# Side-chain swaps in a minibinder against a Brachyspira sensor histidine kinase

The target is a sensor histidine kinase from Brachyspira, possibly one domain of it.

Target sequence: MLIILTKNSFFIIEKPVRIYKASINGTLIKNYNLIIEDDQRHKFFILSSDCLDTIDRGYITICDRIKWNIKSKSPDPFIDFTNYEEGKQ

Starting binder: RAKQQLIVIERDEARGVLIGRLFAVEPGESHPSSDEPVVEIVVPDTVSRNAVRQRLAPRMLAIYRAQ

Predicted starting complex, target first:
Amino acid sequence: MLIILTKNSFFIIEKPVRIYKASINGTLIKNYNLIIEDDQRHKFFILSSDCLDTIDRGYITICDRIKWNIKSKSPDPFIDFTNYEEGKQ
Amino acid sequence: RAKQQLIVIERDEARGVLIGRLFAVEPGESHPSSDEPVVEIVVPDTVSRNAVRQRLAPRMLAIYRAQ
């Protein structure tokens, strides 16, 4: 389970199965989303940035938290992303 | 269960407060399913917007767990 706080959203994702980066089409500036897909095929648009390194940092943060939660006796599902720009659907 | 909540923080200058609201968003939607918030808090406008978000988070967790 992941619980993600952003500036504009509070996400509760019980069974994340896929975490990936995707381009945002139809804009003058190339932007990228960080997206989480759950076991029911719901897509959650978590972060956006015009910098892939920013998206990669968010990706690593989520992956490291999932790895910690698998090994820990006291898993912490909470991730604070209020310093990032919101995902754009 | 609600899997996403939209956070809206508005300033009421006449009252000198910030109003923090959570709105339920259905899976696959980008907009709230209702114009009524599931949580509302009112705090002095000297409280930072991030502090408002942090105060809303436990309220949302309580609602999620009660479903």

All structures and binding outcomes here are computational estimates, and none has been measured.

Design 1. The swaps are I7N and L61M. In the starting binder, the first reference, strand residue Ile7 pairs backbones with target Asn8 and touches Ser9, while helix residue Leu61 meets target Ile3. The design is a far poorer predicted binder, with no reliable placement on the target. A polar side chain may unsettle the strand pairing, though neither swap is isolated.

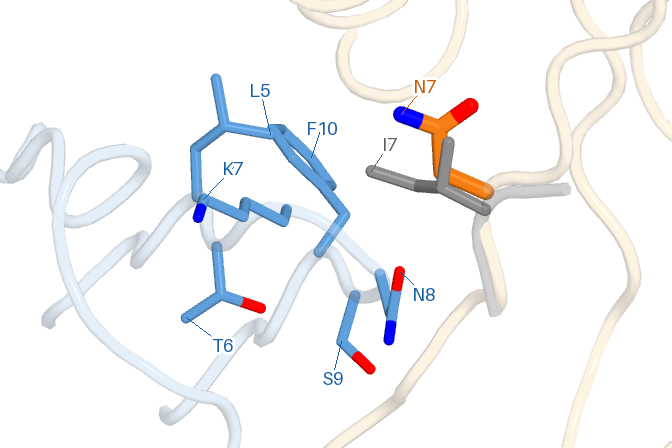
I7N beside target Leu5 to Phe10, with the old side chain gray, the new one orange and target residues blue. In every panel, a dashed line is a polar contact in that particular model; the text goes by what most predictions agree on, which may be fewer bonds.

Design 2. L6N, I7V and S30T replace Leu6, which rests on target Asn8, its neighbour Ile7, and loop residue Ser30, which touches target Gln89. The modelled interaction gets much stronger, and this becomes the reference. Asn6 and Thr30 only graze the target. Val7 keeps the backbone pairing and reaches target Phe10, as do binder Leu22, Arg53 and Leu56. Closer packing around that ring may explain the swaps' joint gain.

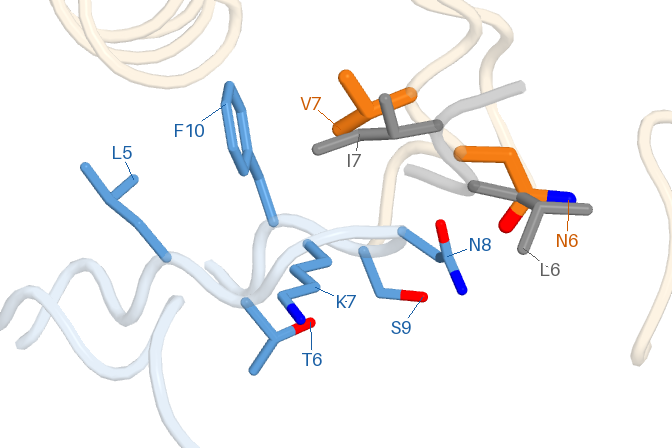
I7V and L6N beside target Leu5 to Phe10.

Design 3. Q54H replaces a helix glutamine that hydrogen-bonds to target Asp80. It is predicted to impair binding greatly. His54 keeps that bond and adds packing against target Leu5 and Asp80, so the contacts do not explain the loss.

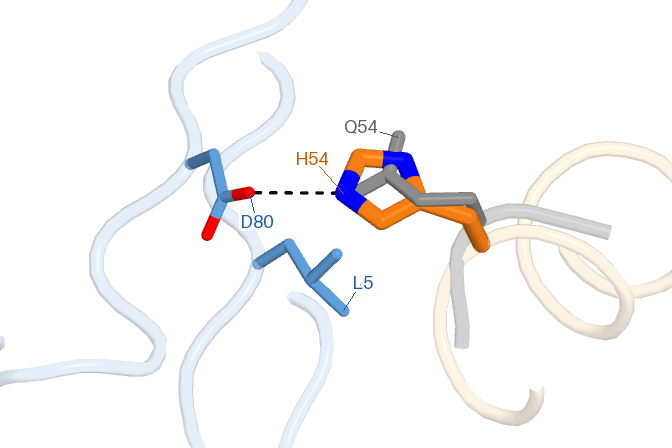
Q54H with target Leu5 and Asp80.

Design 4. Q5W changes a strand residue whose backbone pairs with target Phe10. The swap is predicted to improve binding and joins the reference. Trp5 retains the pairing and lies against target Phe10 and Ile12, probably covering this hydrophobic patch better than polar glutamine can.

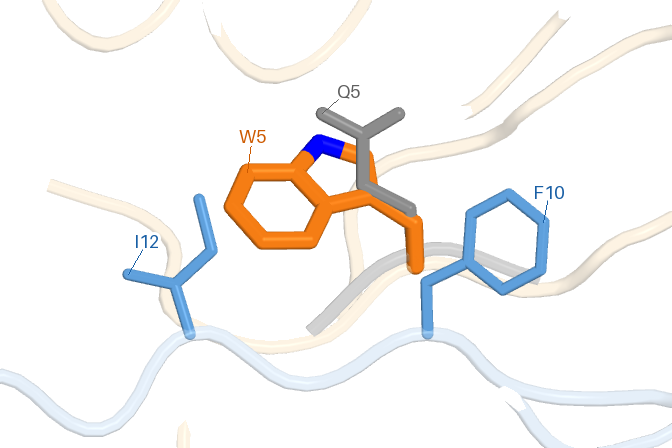
Q5W with target Phe10 and Ile12.

Design 5. Y64N replaces a helix tyrosine that lies on target Ile12 and Glu14 and hydrogen-bonds to the latter. The design scores below the reference. Asn64 reaches only Ile12, while binder Trp5 loses that same residue and Gln54 loses its bond to target Asp80. Asparagine is likely too short to stand in for the ring and its hydroxyl.

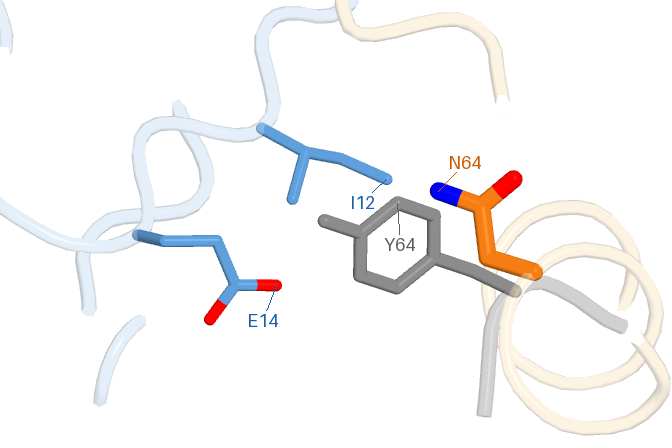
Y64N with target Ile12 and Glu14.

Design 6. V7I, E29I and L61F come together. Val7 touches target Asn8, Ser9 and Phe10, loop residue Glu29 grazes target Gln89, and Leu61 meets target Ile3 and Phe78. The set is predicted to be tolerated, scoring about level, and the reference stays. Ile7 loses Phe10, Ile29 has no lasting contact, and Phe61 trades Phe78 for target Met1. New helix contacts may offset the losses.

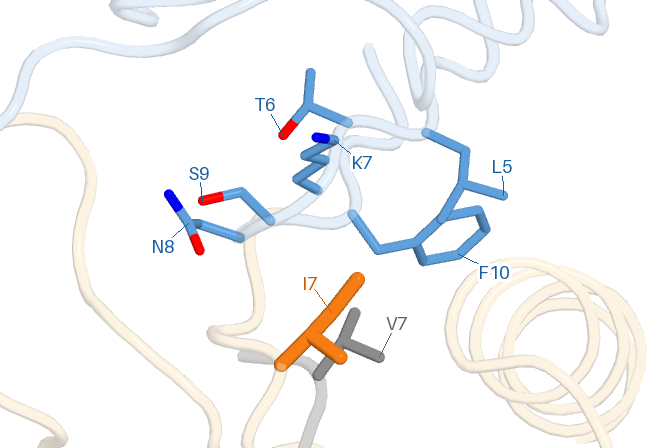
V7I beside target Leu5 to Phe10.

Design 7. The swaps are L22D, G28R and R53K. Leu22, on the second strand, touches target Phe10, and the Gly28 backbone bonds to target Gln89. Helix residue Arg53 bonds to the target Lys7 backbone and also meets Phe10. Predicted binding is far poorer, and the model finds no dependable arrangement. Placing aspartate's charge beside Phe10 is one plausible cause.

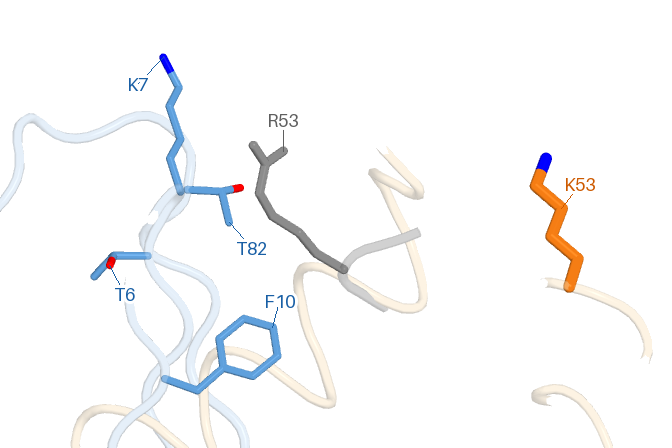
R53K laid onto the reference pose, with target Thr6, Lys7, Phe10 and Thr82.

Design 8. L22I, Y64S and R65W alter Leu22 at target Phe10, Tyr64 at target Ile12 and Glu14, and helix residue Arg65, which brushes target Met1. The combination is predicted to be very damaging, leaving the binding geometry uncertain. Loss of the tyrosine probably contributes, given design 5.

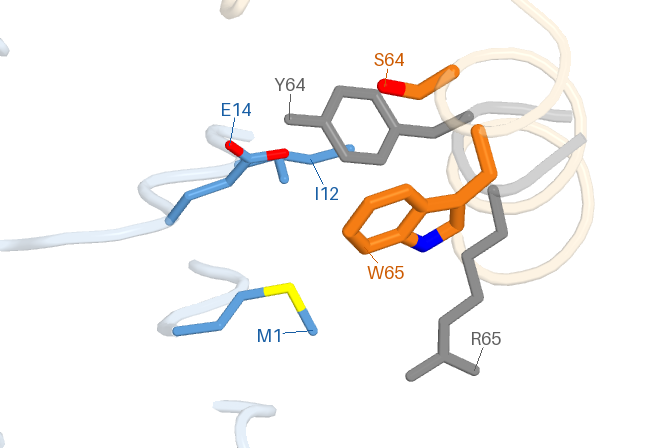
Y64S and R65W with target Met1, Ile12 and Glu14.

Design 9. This design carries K3R, R53K and L56A. Loop residue Lys3 pairs backbones with target Ile12, salt-bridges Asp38, hydrogen-bonds to Gln40 and His42, and rests on Phe44. Binder Arg53 and Leu56 both touch target Phe10. The modelled interaction gets much weaker. Arg3 keeps everything except the His42 bond, while neither Lys53 nor Ala56 reaches Phe10. Thinner packing there may share the blame.

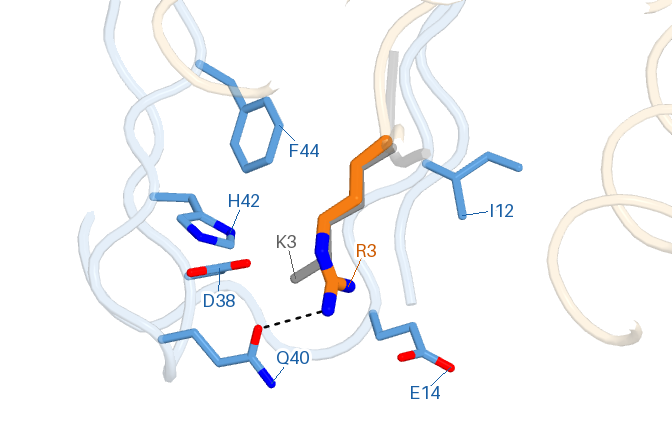
K3R with target Asp38, Gln40, His42 and Phe44.

Design 10. A57L, M60F and L61M change the helix face, where Ala57 meets target Leu5, Met60 covers target Phe10 and Ile12, and Leu61 touches target Ile3 and Phe78. The design scores far below the reference. Those contacts survive and Leu57 adds Phe78, but binder Gln54 loses its bond to target Asp80. Extra bulk may keep the helix from seating closely.

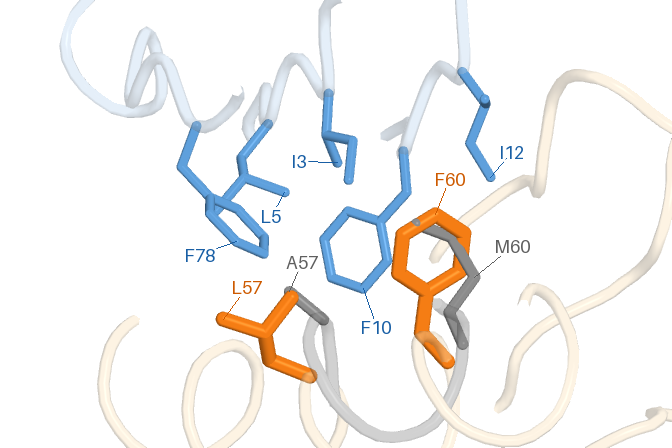
M60F and A57L with target Leu5, Phe10, Ile12 and Phe78.

Design 11. K3R and M60D replace the lysine at target Asp38 and the methionine over target Phe10 and Ile12. The result is a much poorer predicted binder. The binder shifts, Arg3 retains only its backbone pairing, and Asp60 scarcely reaches Ile12. Since arginine keeps the salt bridge in design 9, the charge on the hydrophobic patch is the likelier cause of the shift.

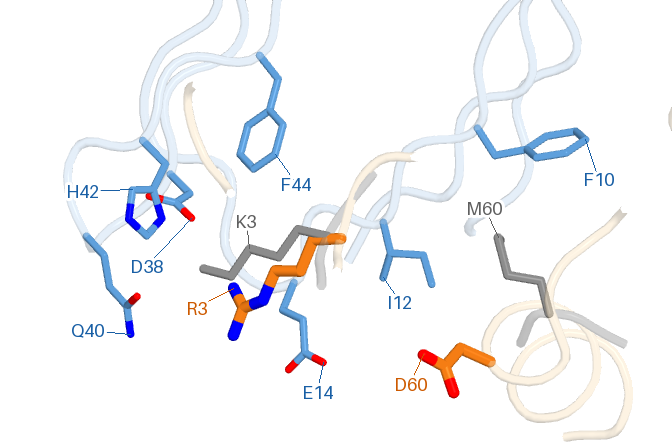
K3R and M60D with target Phe10, Ile12, Asp38 and Phe44.

Design 12. S33L and Q54H replace a loop serine without lasting target contact and the glutamine bonded to target Asp80. The pair is predicted to be advantageous and enters the reference. Leu33 also lacks a steady partner, while His54 keeps the bond and touches target Leu5 and Phe78. Binder Pro27 gains target Phe44, and the Glu29 backbone bonds to target Gln89. The contrast with design 3 may reflect Leu33, the Trp5 now present, or both.

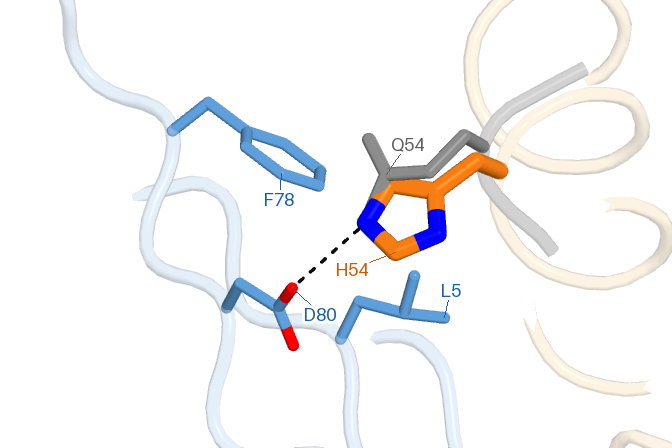
Q54H with target Leu5, Phe78 and Asp80.

Design 13. The swaps are W5V, P27Y and G28S. Trp5 covers target Phe10 and Ile12, loop residue Pro27 sits against target His42 and Phe44, and Gly28 skims target Lys43 and Gln89. Predicted binding falls sharply, and no trustworthy complex emerges. Losing tryptophan's broad surface probably matters, though the loop may also change shape.

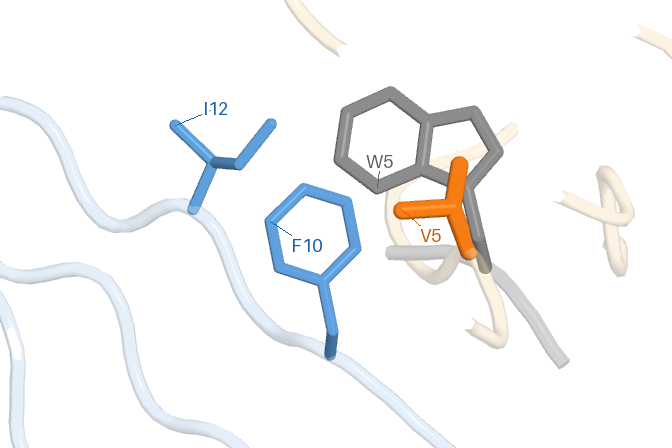
W5V with target Phe10 and Ile12.

Design 14. V7A and Y64L replace the valine against target Asn8 and Ser9 and the tyrosine at target Ile12 and Glu14. The design scores far below the reference and cannot be placed with confidence. Alanine offers less packing and leucine cannot make tyrosine's hydrogen bond, so two separate anchors may weaken together.

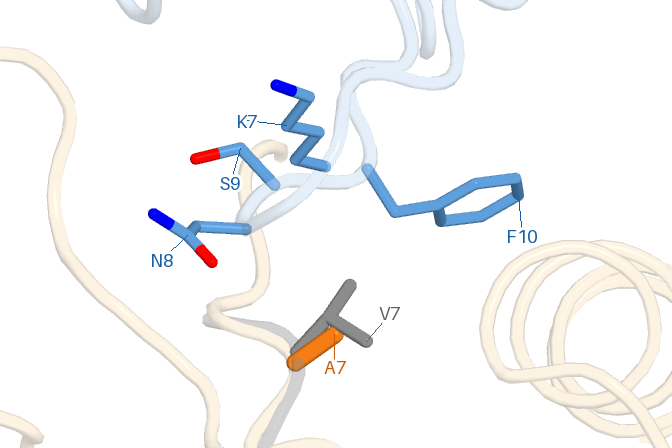
V7A beside target Lys7 to Phe10.

Design 15. A57L alone enlarges a helix alanine that now touches target Phe10. The swap is predicted to be highly damaging. Leu57 keeps Phe10 and adds target Phe78, but the binder loop loses its contacts with target Phe44 and Gln89. As in design 10, the space probably suits a small residue, even though a larger one touches more.

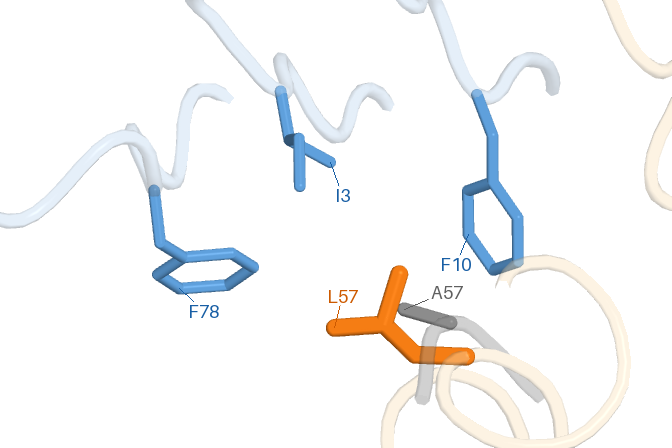
A57L with target Ile3, Phe10 and Phe78.

Design 16. M60A shortens the methionine resting on target Phe10. The modelled interaction gets weaker. Ala60 still touches the ring but presumably buries less of it, and binder Glu29 loses its bond to target Gln89.

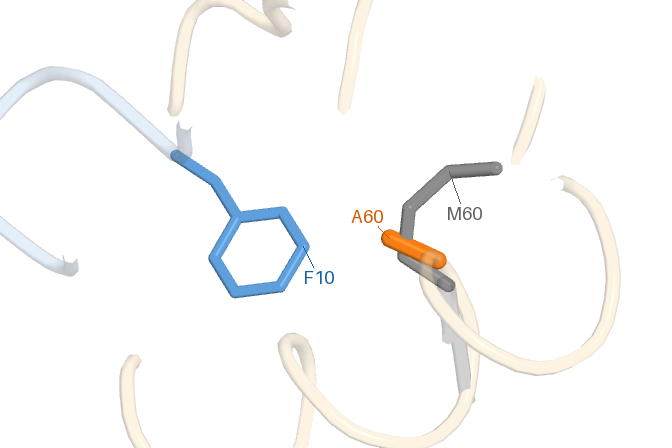
M60A with target Phe10.

Design 17. N50L and R53K change helix residue Asn50, hydrogen-bonded to target Thr82, and Arg53, which lies along target Leu5 and Lys7. They are predicted to impair binding severely. Leu50 touches Thr82 without a hydrogen bond, and Lys53 keeps the bond to the Lys7 backbone but loses the packing there. Either loss may contribute, as may binder Pro27 leaving target His42 and Phe44.

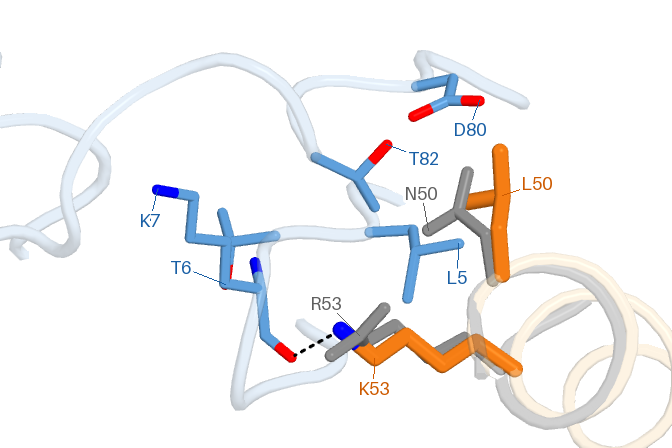
R53K and N50L with target Leu5, Lys7, Asp80 and Thr82.

Design 18. R53Y alone replaces that arginine at target Leu5 and Lys7. The design is a poorer predicted binder. Tyr53 holds on to Lys7 and trades Leu5 for target Phe10 and Thr82, while binder Pro27 and Glu29 lose their contacts. A rigid ring may fit less well than arginine's long, flexible side chain.

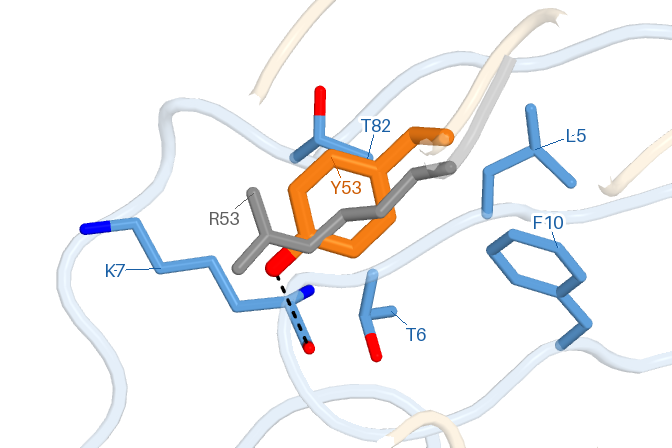
R53Y with target Leu5, Lys7, Phe10 and Thr82.

Design 19. G28A, E29L and M60E alter Gly28 near target Lys43, Glu29 with its backbone bond to target Gln89, and Met60 on target Phe10. The design scores far below the reference. Ala28 only brushes Gln89, Leu29 has no stable partner, and Glu60 leaves Phe10, just grazing target Ile12. As in design 11, an acid facing hydrophobic residues is a likely contributor.

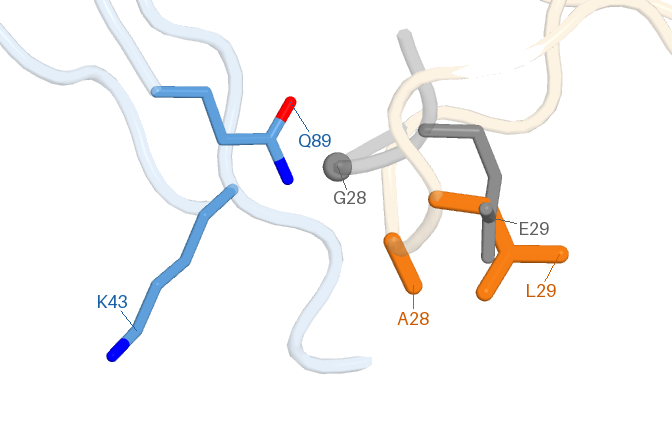
G28A and E29L with target Lys43 and Gln89.

Design 12 is the best overall, carrying L6N, I7V, S30T, Q5W, S33L and Q54H. It is a far better predicted binder than the start, and its interface is modelled with confidence.

Final binder: RAKQWNVVIERDEARGVLIGRLFAVEPGETHPLSDEPVVEIVVPDTVSRNAVRHRLAPRMLAIYRAQ

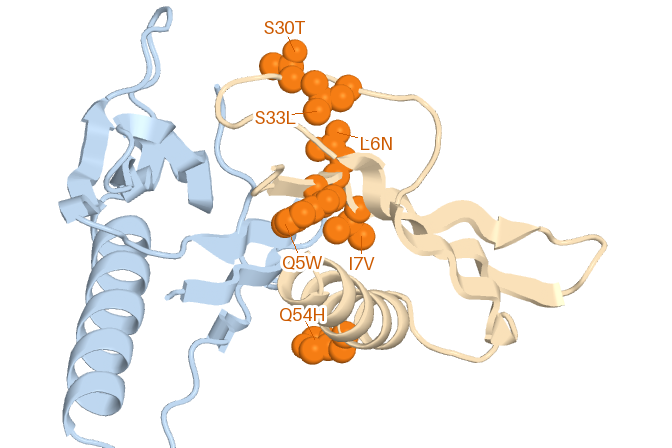
The final complex, target pale blue and binder pale orange, with side chains that differ from the start as orange spheres.

The predictions favor a binder whose backbone at positions 3, 5 and 7 pairs with target Ile12, Phe10 and Asn8. They favor hydrophobic cover over target Phe10 and Ile12, supplied by a large aromatic at binder position 5, methionine at 60 and tyrosine at 64, which also bonds to target Glu14. A branched hydrophobic residue suits position 7, and a small one suits 57.

Around this core, the favored design places Arg1 at target Glu14, Lys3 at target Asp38, Asn50 at target Thr82 and Arg53 at the target Lys7 backbone, although only Arg53 is tested alone. Position 54 hydrogen-bonds to target Asp80, with histidine's value depending on the surrounding sequence. The predictions disfavor leucine at 57, shortening 60 or 64, and tyrosine at 53. On the weaker evidence of combined swaps, they also argue against acids at 22 or 60 and against exchanging lysine and arginine at 3 or 53.